Editing a minibinder against kinesin light chain

The target is kinesin light chain from Prymnesiophyceae, possibly a single domain of it: ISNLGFLLYEQGDLDGAEPLCREALEGKRETLGDRHPDTLTSINNLGSLLKEKGDLDGAEARIREDLVASRETLGDRHPSTLISISNLGFLLKTKGDVDGAEALYREALEARRETLGDRHPHTLASISNLGLLLE

The starting binder has 70 residues: MTVAERIRKLLKEKRKEYGGSGDPATREKITEEIVREMFERGVVLTEEQLNRLYFEVNLLFSNIDERLSQ

The two are predicted to dock like this:
Amino acid sequence: ISNLGFLLYEQGDLDGAEPLCREALEGKRETLGDRHPDTLTSINNLGSLLKEKGDLDGAEARIREDLVASRETLGDRHPSTLISISNLGFLLKTKGDVDGAEALYREALEARRETLGDRHPHTLASISNLGLLLE
Amino acid sequence: MTVAERIRKLLKEKRKEYGGSGDPATREKITEEIVREMFERGVVLTEEQLNRLYFEVNLLFSNIDERLSQ
């Protein structure tokens, strides 16, 4: 019942959490395949953890893998795809690629406006985030 | 209490409510509930905070230890 990976992450032990995320990912690839939603969740978990550790190149590889698969299996406007788009946008911003980040943030904003409406909290988050990027 | 501390508190409440793990649809619902609760408190999460919330929900509710319990 306990989630050891989250407990280690919560305690700040990112080095301890990483092997668990990698083992979960490898198990999911083997049993479910590279494009299964649970495999993609594991890819995103690993990518996000690597970002927290400052391994931006490793994070980008995982986030791009997740994004490609999510677009192909779930569609460009699916909530999970939009999360991956936002993750990549933030990573590009961190690496100094403001133009790349803007394109991705605008894509996410447009999709959220069309699917959730202008006043939905996720749409508002996208608007605020794009505003901070363009300041 | 910081935004991060508030979110962690809400995550623990959701774990009690939803029983510890959930499929992707349930994890999406939990995320939406937390975003709305923060919004009702006057907090519009930034994209970074939203991405972190999605990561934390997925990490907590995807049950990455399930392989070990098999």

The site is largely helical. Binder helix 3 runs from target F6 and Y9 past N45 to S86 and N87, while helix 2 reaches target D38, P121 and H122. Structures here are modelled, and computation, not measurement, decides whether an edit strengthens binding, weakens it or leaves it alone. Edited positions always belong to the binder.

1. What happens with V to R at position 35, R to Y at 52 and L to T at 60? V35 rests on target P121 and H122, R52 bonds to target Y9 and E52, and L60 meets target N3 and F6. Predicted affinity is far lower than at the start, and no reliable pose emerges. Lost nonpolar packing or a lost salt bridge could be responsible.

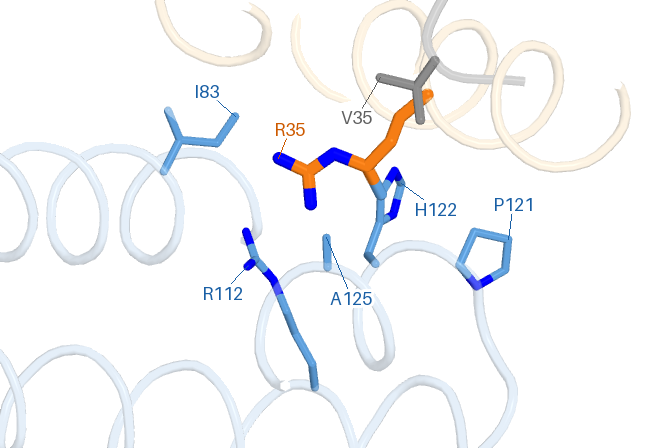
V to R at position 35 near target P121 and H122, with the old side chain gray, the new one orange and target residues blue. In every panel, a dashed line is a polar contact in that particular model; the description keeps to bonds found in a majority of the models.

2. How about F to M at position 55 and E to D at 56, both in helix 3? F55 lies against target Y9, N45, S48 and L49, while E56 touches target F6 and hydrogen-bonds to Y9. The variant scores far below the start. Its placement is uncertain, but reshaping both neighbours may upset the fit around target Y9.

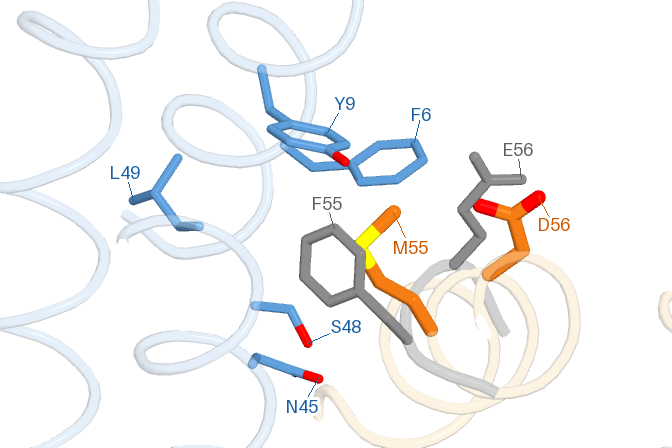
F to M at position 55 and E to D at 56, with target F6, Y9 and N45.

3. What follows from R to A at position 8 and R to Q at 67? R8 in helix 1 grazes target F6, Y9 and E10, and R67 in the tail forms a salt bridge with target E23. Predicted binding is much weaker. No dependable pose shows why, though removing positive charges near target glutamates is a plausible cause.

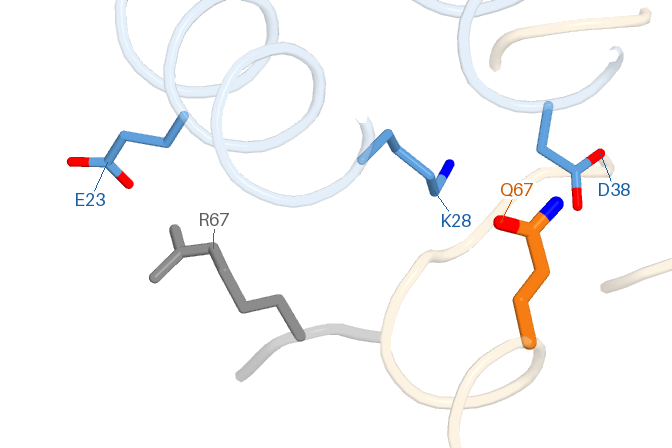
R to Q at position 67, overlaid on the earlier pose near target E23.

4. And R to L at position 52 with D to E at 65? R52 hydrogen-bonds to target Y9 and pairs with target E52, while D65 brushes target S2, N3 and L4. This pair underperforms the start in silico and has no clear pose. Leucine cannot keep arginine's polar bonds, which may explain the drop.

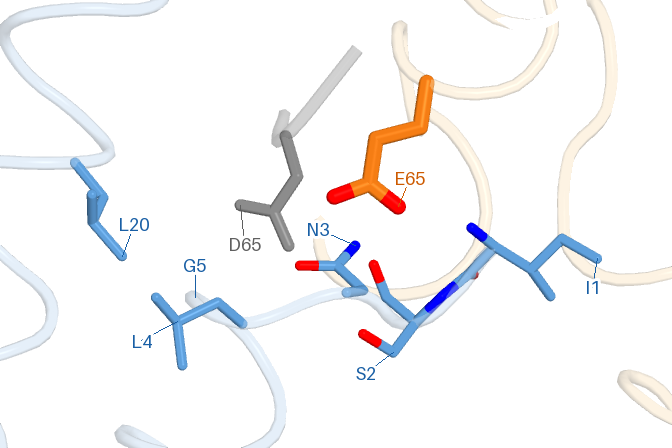
D to E at position 65, overlaid on the earlier pose near target S2, N3 and L4.

5. What do T to M at position 46 and L to D at 60 bring? Loop residue T46 has no lasting contact, whereas L60 packs against target F6 and makes a backbone hydrogen bond with target N3. The edits are expected to reduce affinity greatly. The new contacts are unresolved, but a carboxylate is probably a poor partner for an aromatic face.

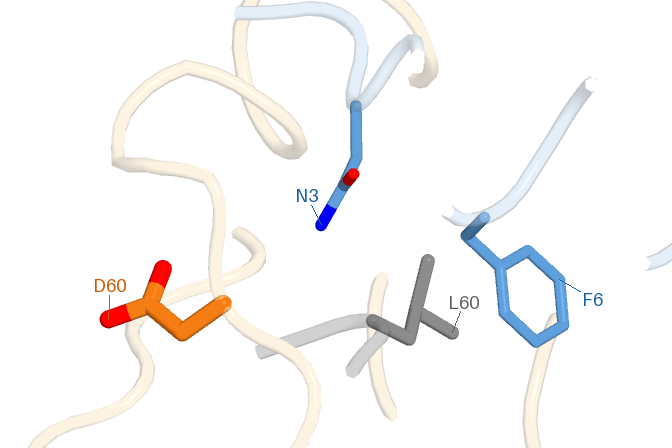
L to D at position 60, overlaid on the earlier pose beside target N3 and F6.

6. How does the binder take L to W at position 11, R to L at 15 and F to I at 39? L11 lies off the interface, R15 skims the target's first residues, and F39 covers target P121 and L124. It scores far below the start, which remains the best design so far. Losing the ring at 39 may matter, though without a trustworthy pose the edits are hard to separate.

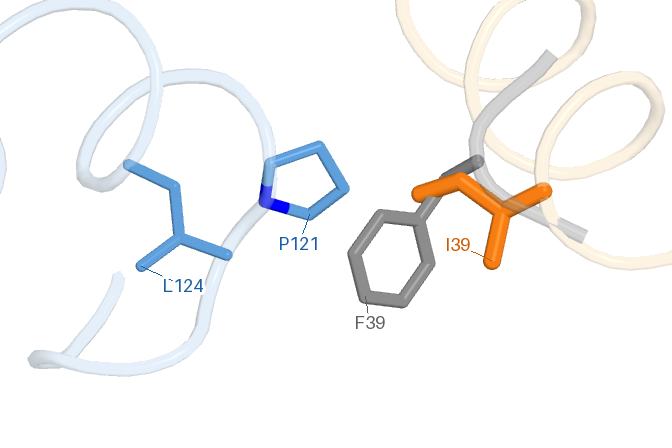
F to I at position 39, beside target P121 and L124.

7. What about R to V at position 15 and P to A at 24? R15 lightly touches target I1, S2 and N3, as P24 does target P37 and D38. Predicted affinity is higher, and both edits carry forward. V15 makes no persistent contact, A24 keeps the light touch, and the salt bridge to target E10 passes from binder K12 to R8. Alanine may suit helix 2, but the contacts offer no clear explanation.

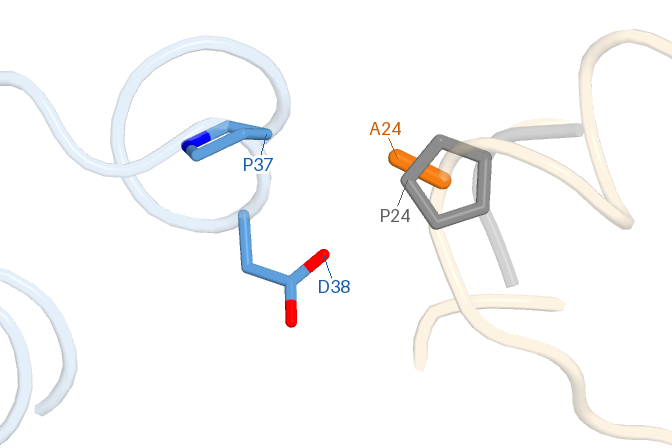
P to A at position 24, near target P37 and D38.

8. Where do R to Q at position 36, E to Q at 56 and L to V at 60 lead? R36 grazes target H120 and P121, E56 contacts target F6 and Y9, and L60 leans on target F6. Predicted binding is far weaker than for the best design so far, with no settled pose. Valine, shorter and less suited to helices than leucine, may cover target F6 poorly.

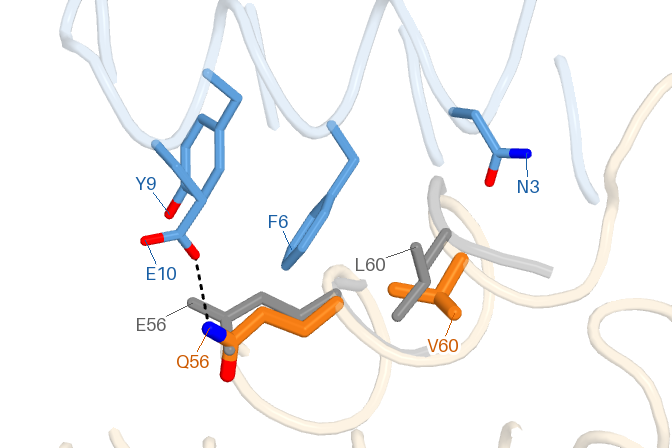
L to V at position 60 and E to Q at 56, with target F6 and Y9.

9. What comes of F to M at position 39 and F to L at 55? F39 sits on target P121 and L124, and F55 on target Y9, N45 and S48. The variant underperforms heavily in silico and cannot be placed with confidence. Both replacements are hydrophobic, suggesting that shape matters at one or both positions.

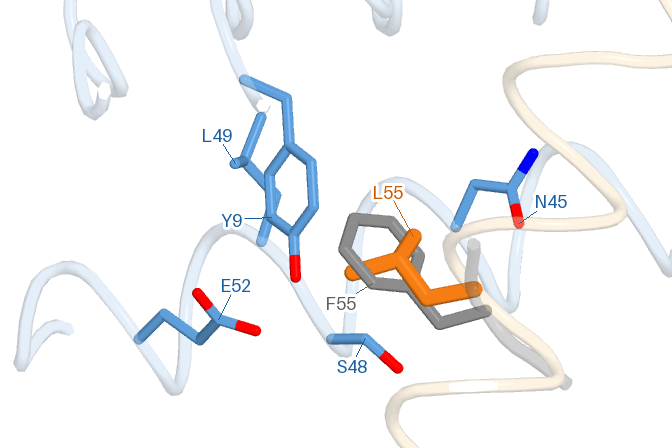
F to L at position 55, among target Y9, N45, S48 and L49.

10. What if R to Q at position 36 comes with V to Q at 44? R36 brushes target H120 and P121, and loop residue V44 packs against target L124. Predicted binding is stronger, and both edits stay. Q44 contacts target P121 and L124 and hydrogen-bonds to the P121 backbone, while Q36 has no steady partner and binder V35, F39 and L50 lose some packing. Glutamine's reach to that backbone is a likely benefit, though it is not tested alone.

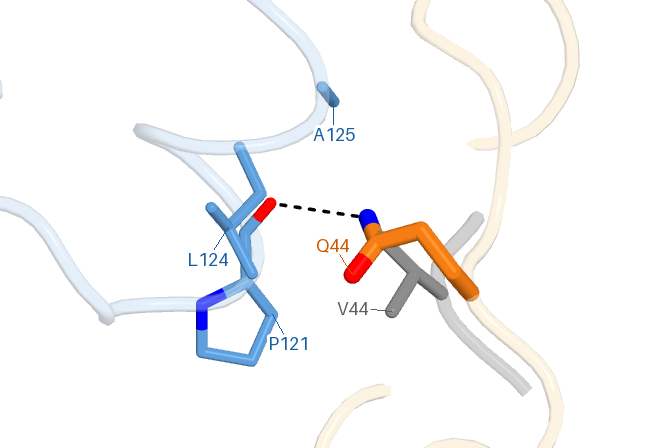
V to Q at position 44, with target P121, L124 and A125.

11. How do V to I at position 3 and E to Q at 56 fare? V3 is off the interface, while E56 packs against target F6 and Y9 and hydrogen-bonds to the latter. The pair outperforms the best design so far in silico and is kept. I3 gains no contact, Q56 touches those rings only lightly, and binder R8 and L59 lose some packing, so contacts do not explain the gain. With Q36 and Q56 both accepted, suspicion in trial 8 falls on V60.

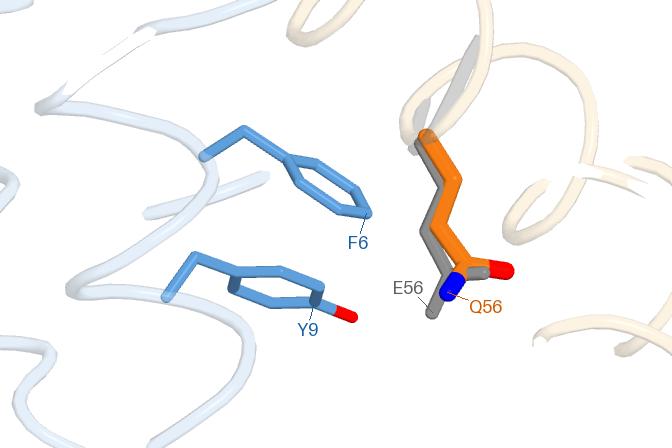
E to Q at position 56, beside target F6 and Y9.

12. What is the effect of T to S at position 2, G to V at 22 and T to H at 31, where no old residue holds a target contact? Predicted affinity is higher, and all three carry forward. S2 and V22, in loops, still lack partners, H31 in helix 2 grazes target I83 and H122, and binder Q44 picks up packing on target L124. The larger histidine may help fill the interface, but the credit cannot be assigned.

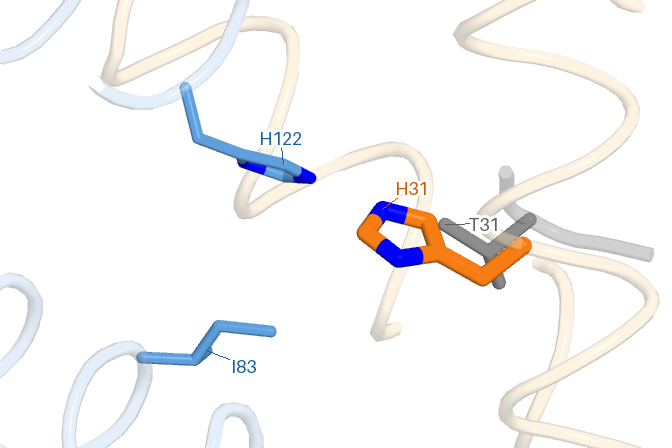
T to H at position 31, near target I83 and H122.

13. And S to N at position 21 with D to E at 65? Both lie in loops, and only D65 touches the target, at N3. Predicted affinity is essentially unchanged, and neither edit is kept. Neither new residue makes a lasting contact, so the touch at 65 seems dispensable, pointing to L52 as the likelier problem in trial 4.

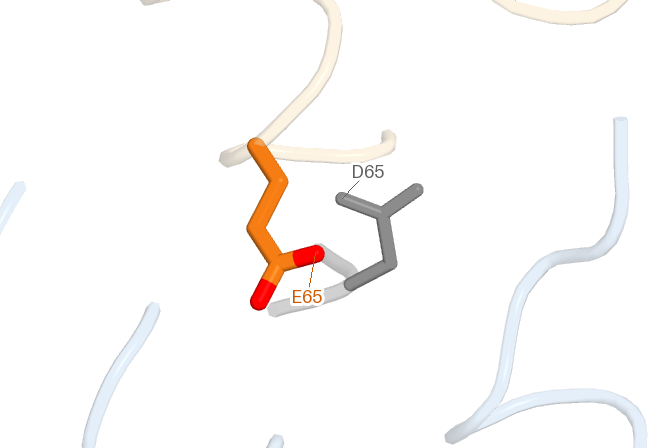
D to E at position 65, with the old binder overlaid on the new pose.

14. What happens with R to Q at position 6 and V to E at 15, helix 1 residues without stable target contacts? The variant scores about level with the best design so far and is set aside. The new residues also stay off the target, which probably explains the tolerance, although binder Q44 loses packing on target P121 and L124.

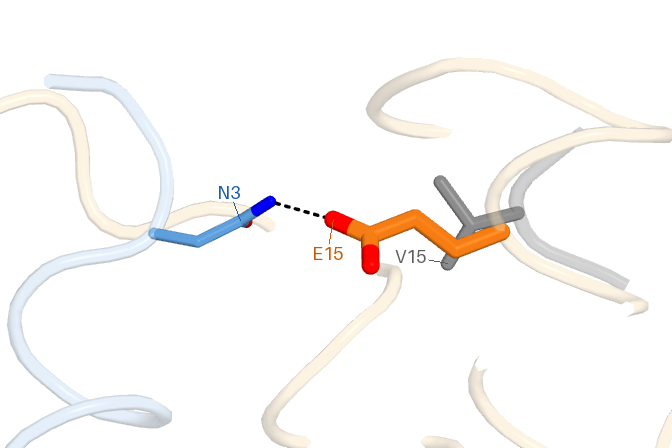
V to E at position 15, near target N3.

15. How about Q to W at position 36, F to S at 55 and L to N at 59? Q36 at most skims target H120 and P121, F55 covers target Y9, N45, S48 and L49, and L59 meets target N3, F6 and Y9. Predicted binding is about the same, and the edits are not adopted. The pose shifts: W36 rests on target H120 and P121, S55 only grazes target F6, and N59 adds a hydrogen bond to target N45. Binder A24 and E47 gain packing, while R27 lets go of target T41. The new contacts may offset the missing ring.

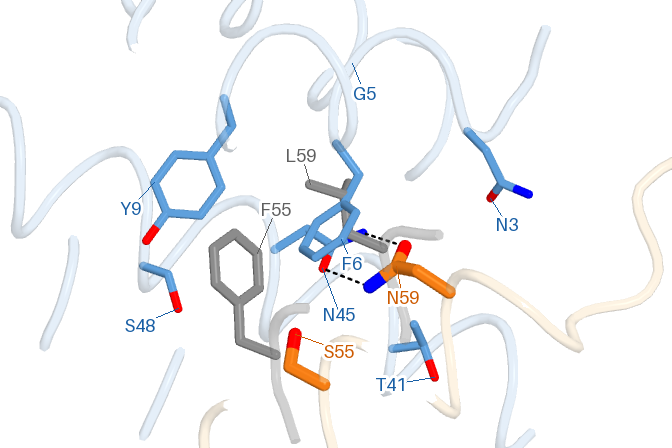
L to N at position 59 and F to S at 55, with target F6, Y9 and N45.

16. What do E to N at position 32 and L to A at 59 do? E32 hydrogen-bonds to target H122, and L59 lies against target F6 and Y9, with a backbone bond to target N3. They are expected to reduce affinity sharply and are dropped. No convincing pose results, but the shorter side chains may fail to reach their partners.

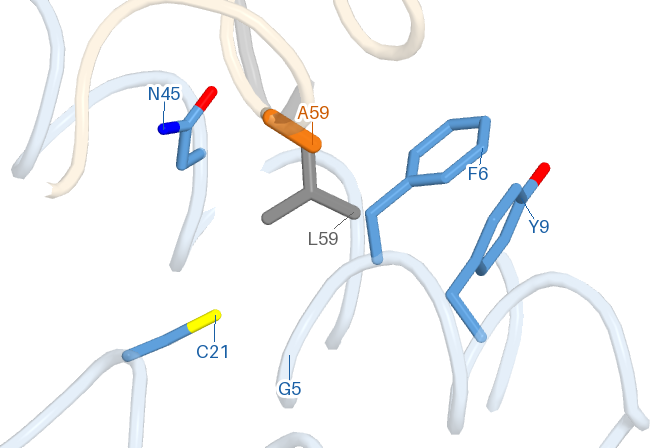
L to A at position 59, overlaid on the earlier pose near target F6 and Y9.

The overall best comes from trial 12, with a confidently modelled interface and predicted affinity far above the start: MSIAERIRKLLKEKVKEYGGSVDAATREKIHEEIVQEMFERGVQLTEEQLNRLYFQVNLLFSNIDERLSQ

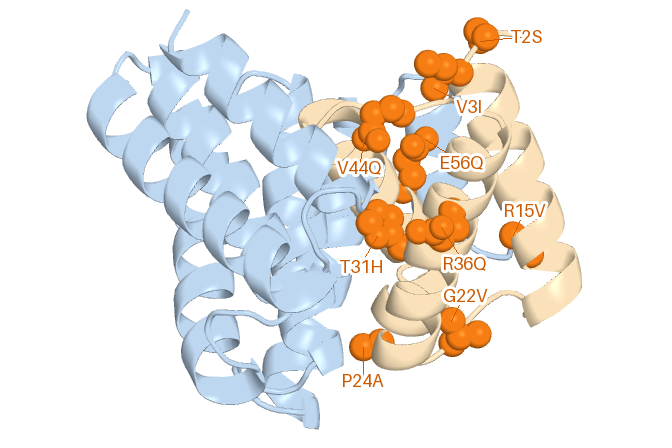
The final complex, with the target pale blue, the binder pale orange and side chains that differ from the start as orange spheres.

What does this target want from a binder? Around target F6 and Y9, the predictions favor leucine at binder position 60, supported by L59 and F55, and accept neutral glutamine at 56. Polar residues at 55 and 59 break even in a shifted pose alongside W36. Around target P121 and H122, they favor an aromatic F39, a hydrogen-bonding E32 and a glutamine at 44 that reaches the backbone.

The modelled interface also pairs binder R8, R27 and R52 with target E10, D38 and E52, and binder E47 and E48 with target R112 and K51, while binder N51 and Y54 supply hydrogen bonds; most of these positions go untested. Since edits always come in groups, the cautions are inferences: the predictions disfavor short or polar side chains at 60, alanine at 59, losing the ring at 39, and removing arginines that face the target's acidic residues.